Nanobody mutants against a HigA family antidote protein

The target was a bacterial addiction module antidote protein of the HigA family.

Target sequence: MAIAREQLKDMDFRDVATGILLAPVHPGEVLLQDFIEPLGLTRYKVAKLAGVQQRRIDEICAGTRGVTGDTALRLARLFGTDAAFWVNLQAQYDLETTYRALHERIEAEVTPLALAA

Starting nanobody, numbered sequentially along the chain: QVQLQESGGGLVAAGGSLRLSCAASGNIFSIRIMGWYRQAPGKERELVASIYYGGGELYADSVKGRFTISRDNAKNTVYLAMASLKPEDTAVYYCAARLYSSGPYFIRSQEAYDYWGQGTQVTVSS

A model of the two together, with the target as the first chain:
Amino acid sequence: MAIAREQLKDMDFRDVATGILLAPVHPGEVLLQDFIEPLGLTRYKVAKLAGVQQRRIDEICAGTRGVTGDTALRLARLFGTDAAFWVNLQAQYDLETTYRALHERIEAEVTPLALAA
Amino acid sequence: QVQLQESGGGLVAAGGSLRLSCAASGNIFSIRIMGWYRQAPGKERELVASIYYGGGELYADSVKGRFTISRDNAKNTVYLAMASLKPEDTAVYYCAARLYSSGPYFIRSQEAYDYWGQGTQVTVSS
């Protein structure tokens, strides 16, 4: 919970037209807030238990590194989830952030294929 | 200010299927996680499945391979498709929602959820 209040004030709430849409959820936020912190673990301990460098866990939790298949498998084994849980969170995050940043450009550059019978 | 309304419960024979629905209304764009819990008579309420806004799904071990959680964002509705039902699946099923929360609750804990529906009964007969 170390960043919750400042994060909420600085996130897209105030910049979104409705004022109630949340920013896309990075899998690192899920890892930190819903797994690590409530289980009384540290990022150091999680990295050690998952067999990865602490920098990897730190960057994932900070939202600056994505969850790869390797990390997803390790986290799934550690926390008793499916690996797909982590991979799907990452994939949706990537899609949503890319859509918000680039969809107008992509729509201008790419014309749907006209498929005839 | 989120309201949750379950539907789709009922009586079904062992081996049968049901689909539960949970419609969310109110401040729905702040919902981060939706899930299903169940409580059999004399037992603790337990997680069945949950789904993140981003599409990550969690299941209890007892329902993996038989139950599927899904979400229709256009209708603000979450579904629980239940197949291969067993008598031990008999319970009241509750829909639950978590907004951004200040509490340090593990996602499988019921304290992680801010809003609850009134429940729908599922009864699986032998």

All structures and binding changes here were computed, not measured.

1. All told, the S30L, L58F, S102V, I107H mutant was predicted to bind far more weakly than the parent sequence. No reliable pose emerged. The binder's Leu58 had rested on target Thr81 and Phe85, and its Ile107 on Phe35, while the two serines had made little contact. No single mutation could be blamed.

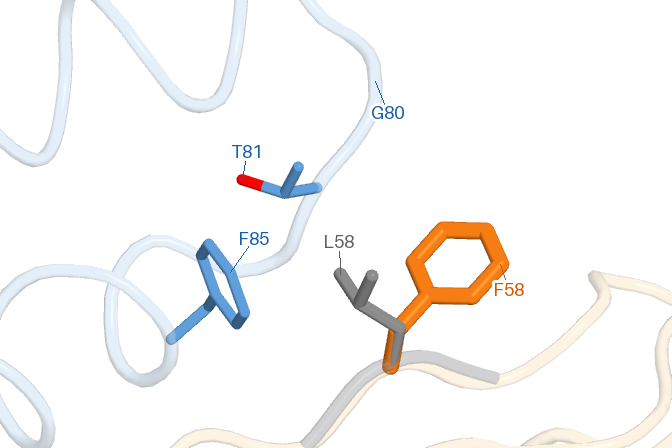
L58F overlaid on the parent pose near Thr81 and Phe85, with the old side chain gray, the new one orange and target residues blue. Throughout, dashed lines are the polar contacts of just the one model drawn; only those that persist from model to model count as bonds in the text.

2. With F29I, Y52F, P104D and I107L, the binder was expected to bind much more weakly than the parent sequence. Its placement became uncertain. Binder Tyr52 had packed against target Val30, Phe85 and Leu89 and hydrogen-bonded to Asp34. Phenylalanine lacks the hydroxyl for that bond, a possible cause among four simultaneous mutations.

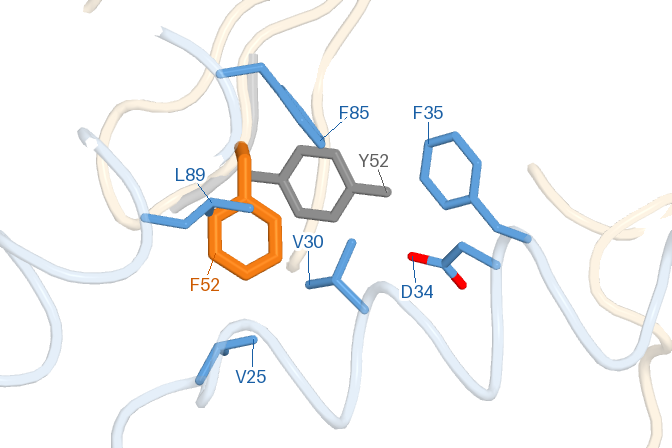
Y52F overlaid on the parent pose near target Val30, Asp34, Phe85 and Leu89.

3. The I107H mutant's predicted affinity was about the same as the parent's. In CDR3, histidine kept isoleucine's packing on target Phe35 and its backbone hydrogen bond to Asp34, which needs no particular side chain. I107H alone therefore seemed not to explain mutant 1. The parent sequence was retained.

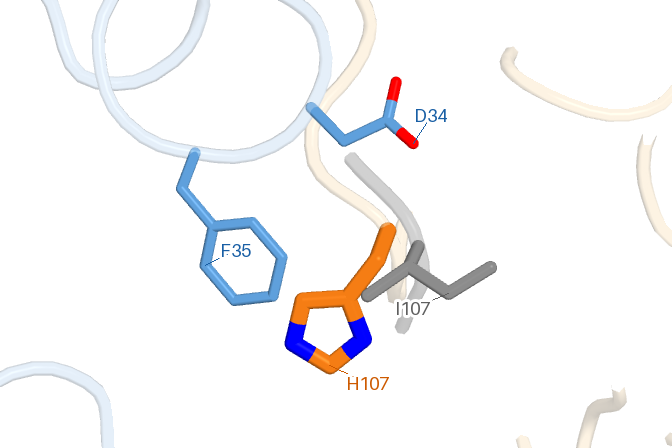
I107H beside target Asp34 and Phe35.

4. Given R32Y, modelled binding rose. This CDR1 position traded a salt bridge with target Asp34 for a hydrogen bond to it, plus packing on Val25. Binder Tyr53 also gained contact with target Leu22, and binder Tyr100 with Glu29. Tyrosine probably suited a spot where a nonpolar surface adjoins a carboxylate. This became the parent sequence.

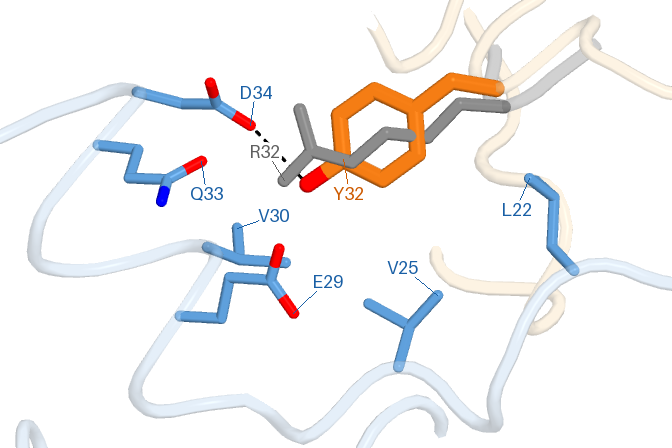
R32Y near target Val25 and Asp34.

5. The computed change in binding for F29D with F106Y was an increase. Binder residue 29 moved from target Gly19 and Ile20 to Leu21, while Tyr106 kept phenylalanine's hydrophobic contacts with target Phe35, Pro38 and Leu39. These contacts did not clearly explain the gain. Both mutations were carried forward.

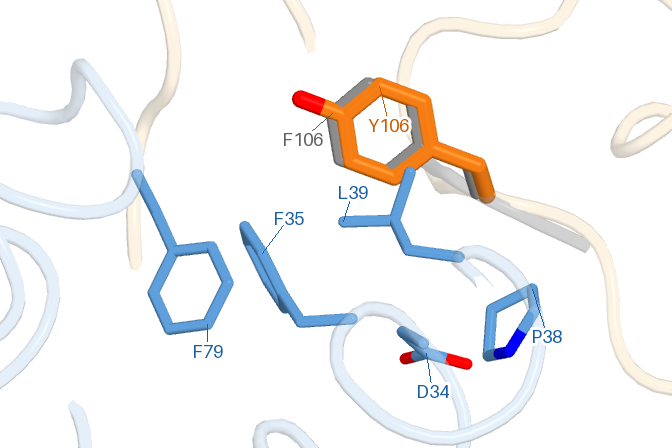
F106Y against target Phe35, Pro38 and Leu39.

6. Essentially no effect on affinity was expected from Y100S. Binder Tyr100 had touched target Arg5 and hydrogen-bonded to Glu29, whereas serine made no lasting contact. Binder Ser30 picked up packing on target Leu22, so the tyrosine's contacts were apparently minor or offset. The parent sequence stood.

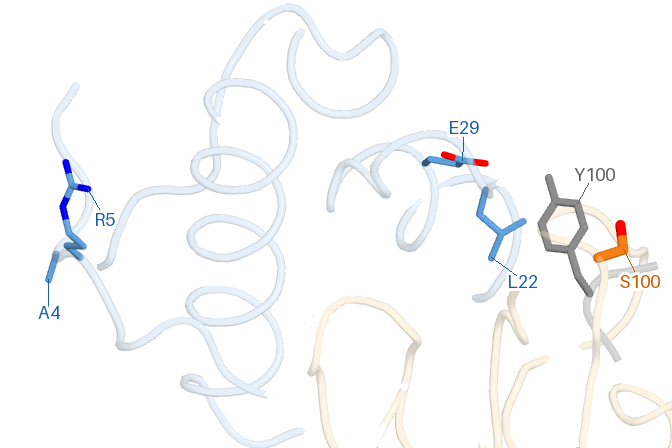
Y100S near target Arg5, Leu22 and Glu29.

7. Overall, the Y52S mutant was predicted to bind far more weakly. No dependable pose remained. Serine has a hydroxyl but is probably too short to reach target Asp34 or cover Val30, Phe85 and Leu89 as tyrosine did. This lone mutation marked CDR2 position 52 as a likely anchor.

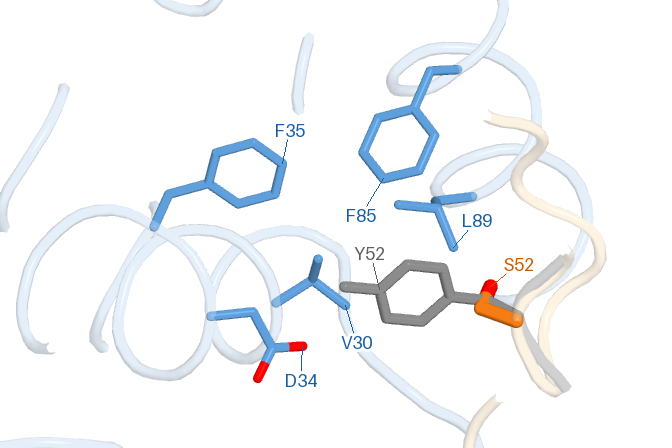
Y52S overlaid on the parent pose near target Val30, Asp34, Phe85 and Leu89.

8. Carrying Y53W and R98F, the binder was modelled as binding much more weakly than the parent sequence. It had no convincing placement. Binder Tyr53 had lain against target Leu22, and binder Arg98 had formed a salt bridge with Asp34. Crowding by either new ring, or the lost charge, might have contributed.

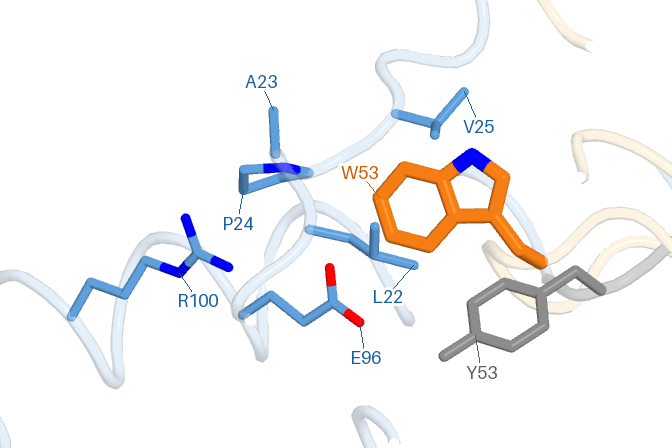
Y53W near target Leu22, Pro24 and Val25.

9. The Y52F, R98H, Y105V, Y106D mutant's predicted affinity was far lower than the parent's. Its pose was unresolved. The mutations removed two side-chain partners of target Asp34 and put a carboxylate where the binder had covered Phe35, Pro38 and Leu39. Either could plausibly be costly; binder Tyr105 had only grazed the target.

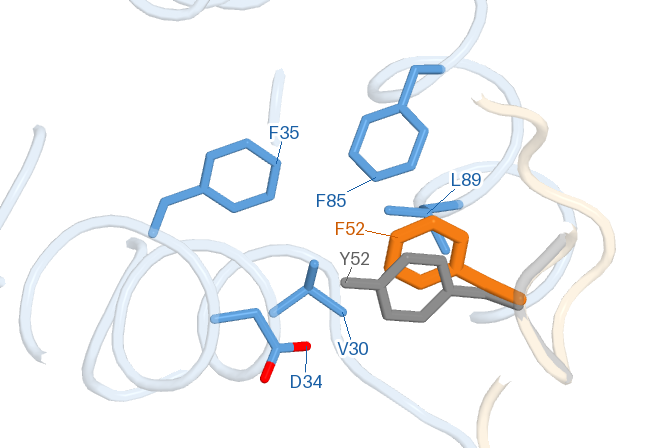
Y52F overlaid on the parent pose near target Asp34, Phe35 and Phe85.

10. With Y32N, Y52I and Y53T, computed binding dropped sharply. Again no pose could be trusted. All three binder tyrosines had packed on the target, and two had hydrogen-bonded to its Asp34. The smaller replacements presumably covered too little surface.

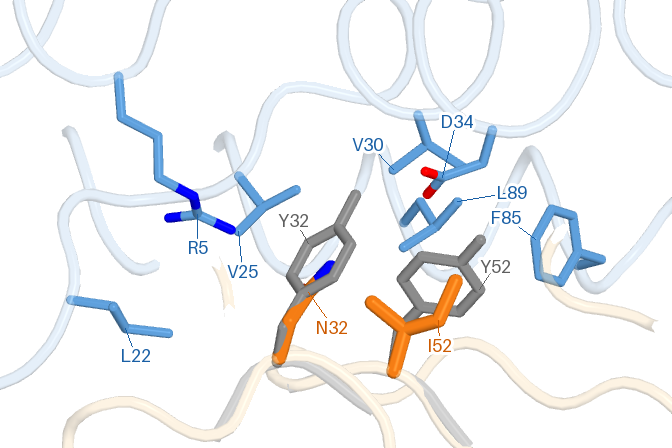
Y52I and Y32N overlaid on the parent pose near target Val25, Val30, Asp34 and Phe85.

11. The predicted change in binding for P104G was negligible. Binder Pro104 had only brushed target Gln33 and Pro38, and glycine still brushed Pro38, so there was apparently little to lose. The parent sequence was kept.

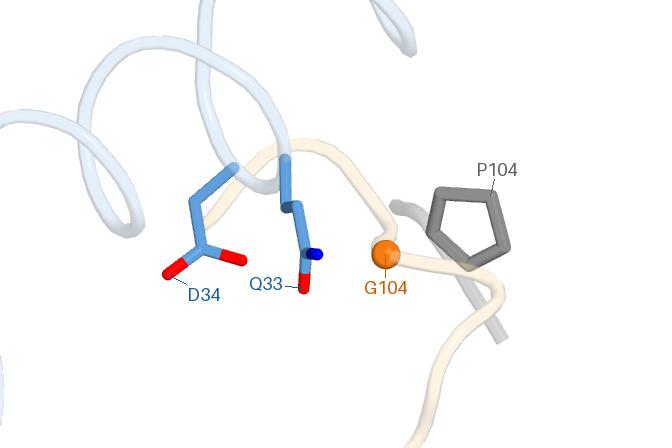
P104G near target Gln33 and Asp34.

12. The expected effect of Y32M, Y52L, L58I and Y100R on affinity was detrimental. Binder Met32, Leu52 and Ile58 preserved the hydrophobic packing, but both tyrosine hydrogen bonds to target Asp34 vanished. Binder Arg100 gained a salt bridge with target Glu29 and hydrogen bonds to the Ala23 and Pro24 backbone. The losses at Asp34 may have outweighed these gains, and nothing was carried forward.

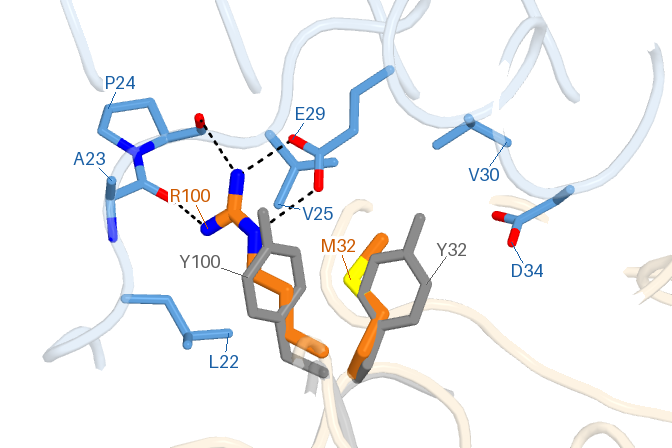
Y100R and Y32M near target Ala23, Pro24, Val25, Glu29 and Asp34.

13. Taken together, Y53S, Y59D and R98S left predicted binding about level. The binder lost its packing from position 53 on target Leu22 and its salt bridge from position 98 to Asp34, and its Asp59 sat near the like-charged target Asp82. The pose shifted, loosening contacts with target Glu29 and Pro38, but binder Ser101 and Ser102 hydrogen-bonded to Gln33 and Asp34, perhaps compensating. Arg98 thus appeared replaceable. The parent sequence stayed.

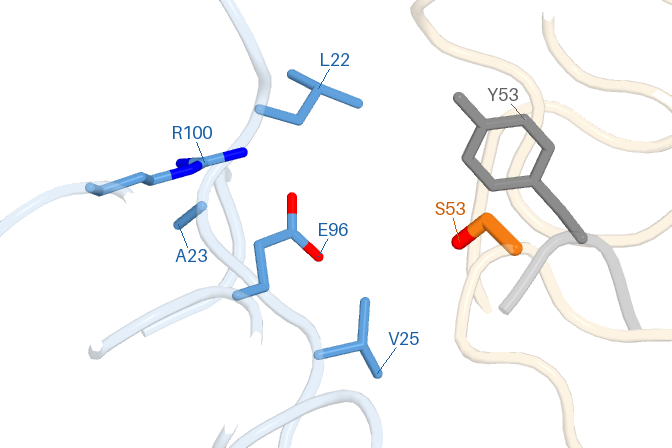
Y53S near target Leu22, Ala23 and Val25.

14. With G54A, Y105G and I107P, the binder was predicted to bind more strongly than the parent sequence. Its Gly105 formed a backbone hydrogen bond with target Gln33, which Tyr105 had barely reached, and its Pro104 now packed there too. Pro107, lacking an amide hydrogen, gave up the backbone bond to target Asp34 but packed on Asp34 and Phe35. Ala54 made only light contact, and binder Tyr52 lost target Leu89. A reshaped CDR3 may have fitted the target helix better. All three mutations were kept.

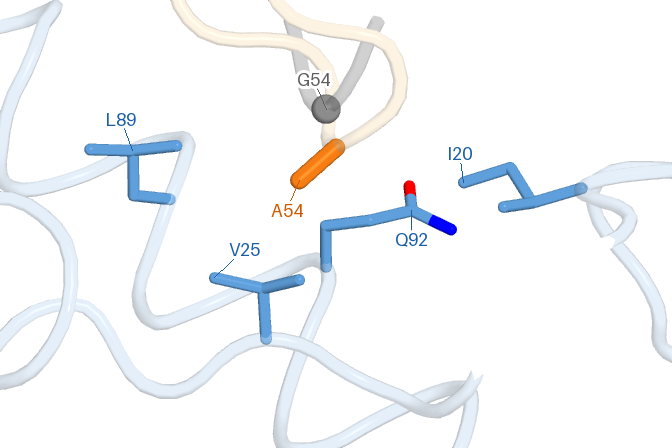
G54A near target Val25, Leu89 and Gln92.

15. The Y53K, G55N, R98K, Y100R mutant's modelled affinity was higher than the parent's. In a shifted pose, binder Lys53 exchanged packing on target Leu22 for a salt bridge with Asp15. Arg100 turned the hydrogen bond with target Glu29 into a salt bridge and bonded to the Ala23 backbone. Asn55 reached target Gln92, binder Tyr52 regained Leu89, and Lys98 lost the bridge to Asp34. Better charge pairing plausibly helped, though Y100R had also appeared in mutant 12, so its own share was uncertain. All four mutations were kept.

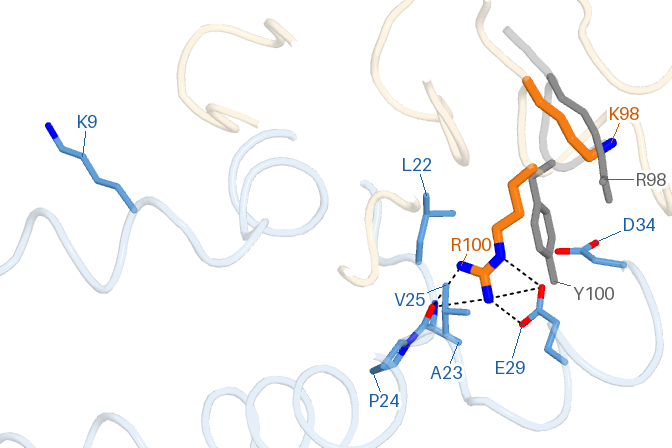
Y100R and R98K near target Ala23, Glu29 and Asp34.

Mutant 15 was the best overall, with a confidently modelled interface and far stronger predicted binding than the starting nanobody.

Final sequence: QVQLQESGGGLVAAGGSLRLSCAASGNIDSIYIMGWYRQAPGKERELVASIYKANGELYADSVKGRFTISRDNAKNTVYLAMASLKPEDTAVYYCAAKLRSSGPGYPRSQEAYDYWGQGTQVTVSS

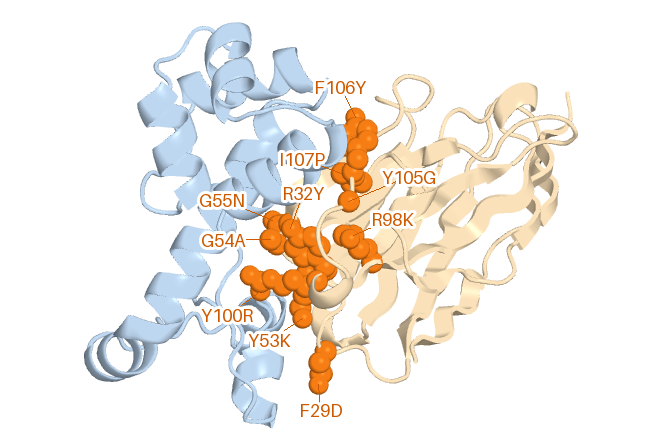
The final complex, with the target pale blue, the binder pale orange and side chains that differ from the start as orange spheres.

The predictions favored tyrosines at binder positions 32 and 52, each hydrogen-bonding to target Asp34 while covering hydrophobic surface: Val25 for the first, and Val30, Phe85 and Leu89 for the second. These had the clearest single-mutation support. The favored designs also kept an aromatic residue at 106 over target Phe35, Pro38 and Leu39, leucine at 58 on Thr81 and Phe85, Lys64 paired with Asp82, and Arg108 bonded to the Gly80 backbone.

In combinations only, the predictions favored binder Gly105 and Pro107 along target Gln33 to Phe35, and positive side chains at 53 and 100 facing target Asp15 and Glu29. They argued against replacing binder Tyr52: every such mutant fared worse, although only serine was tried alone. Aspartate at 106 and bulky rings at 53 and 98 were also suspect, but were never tested separately.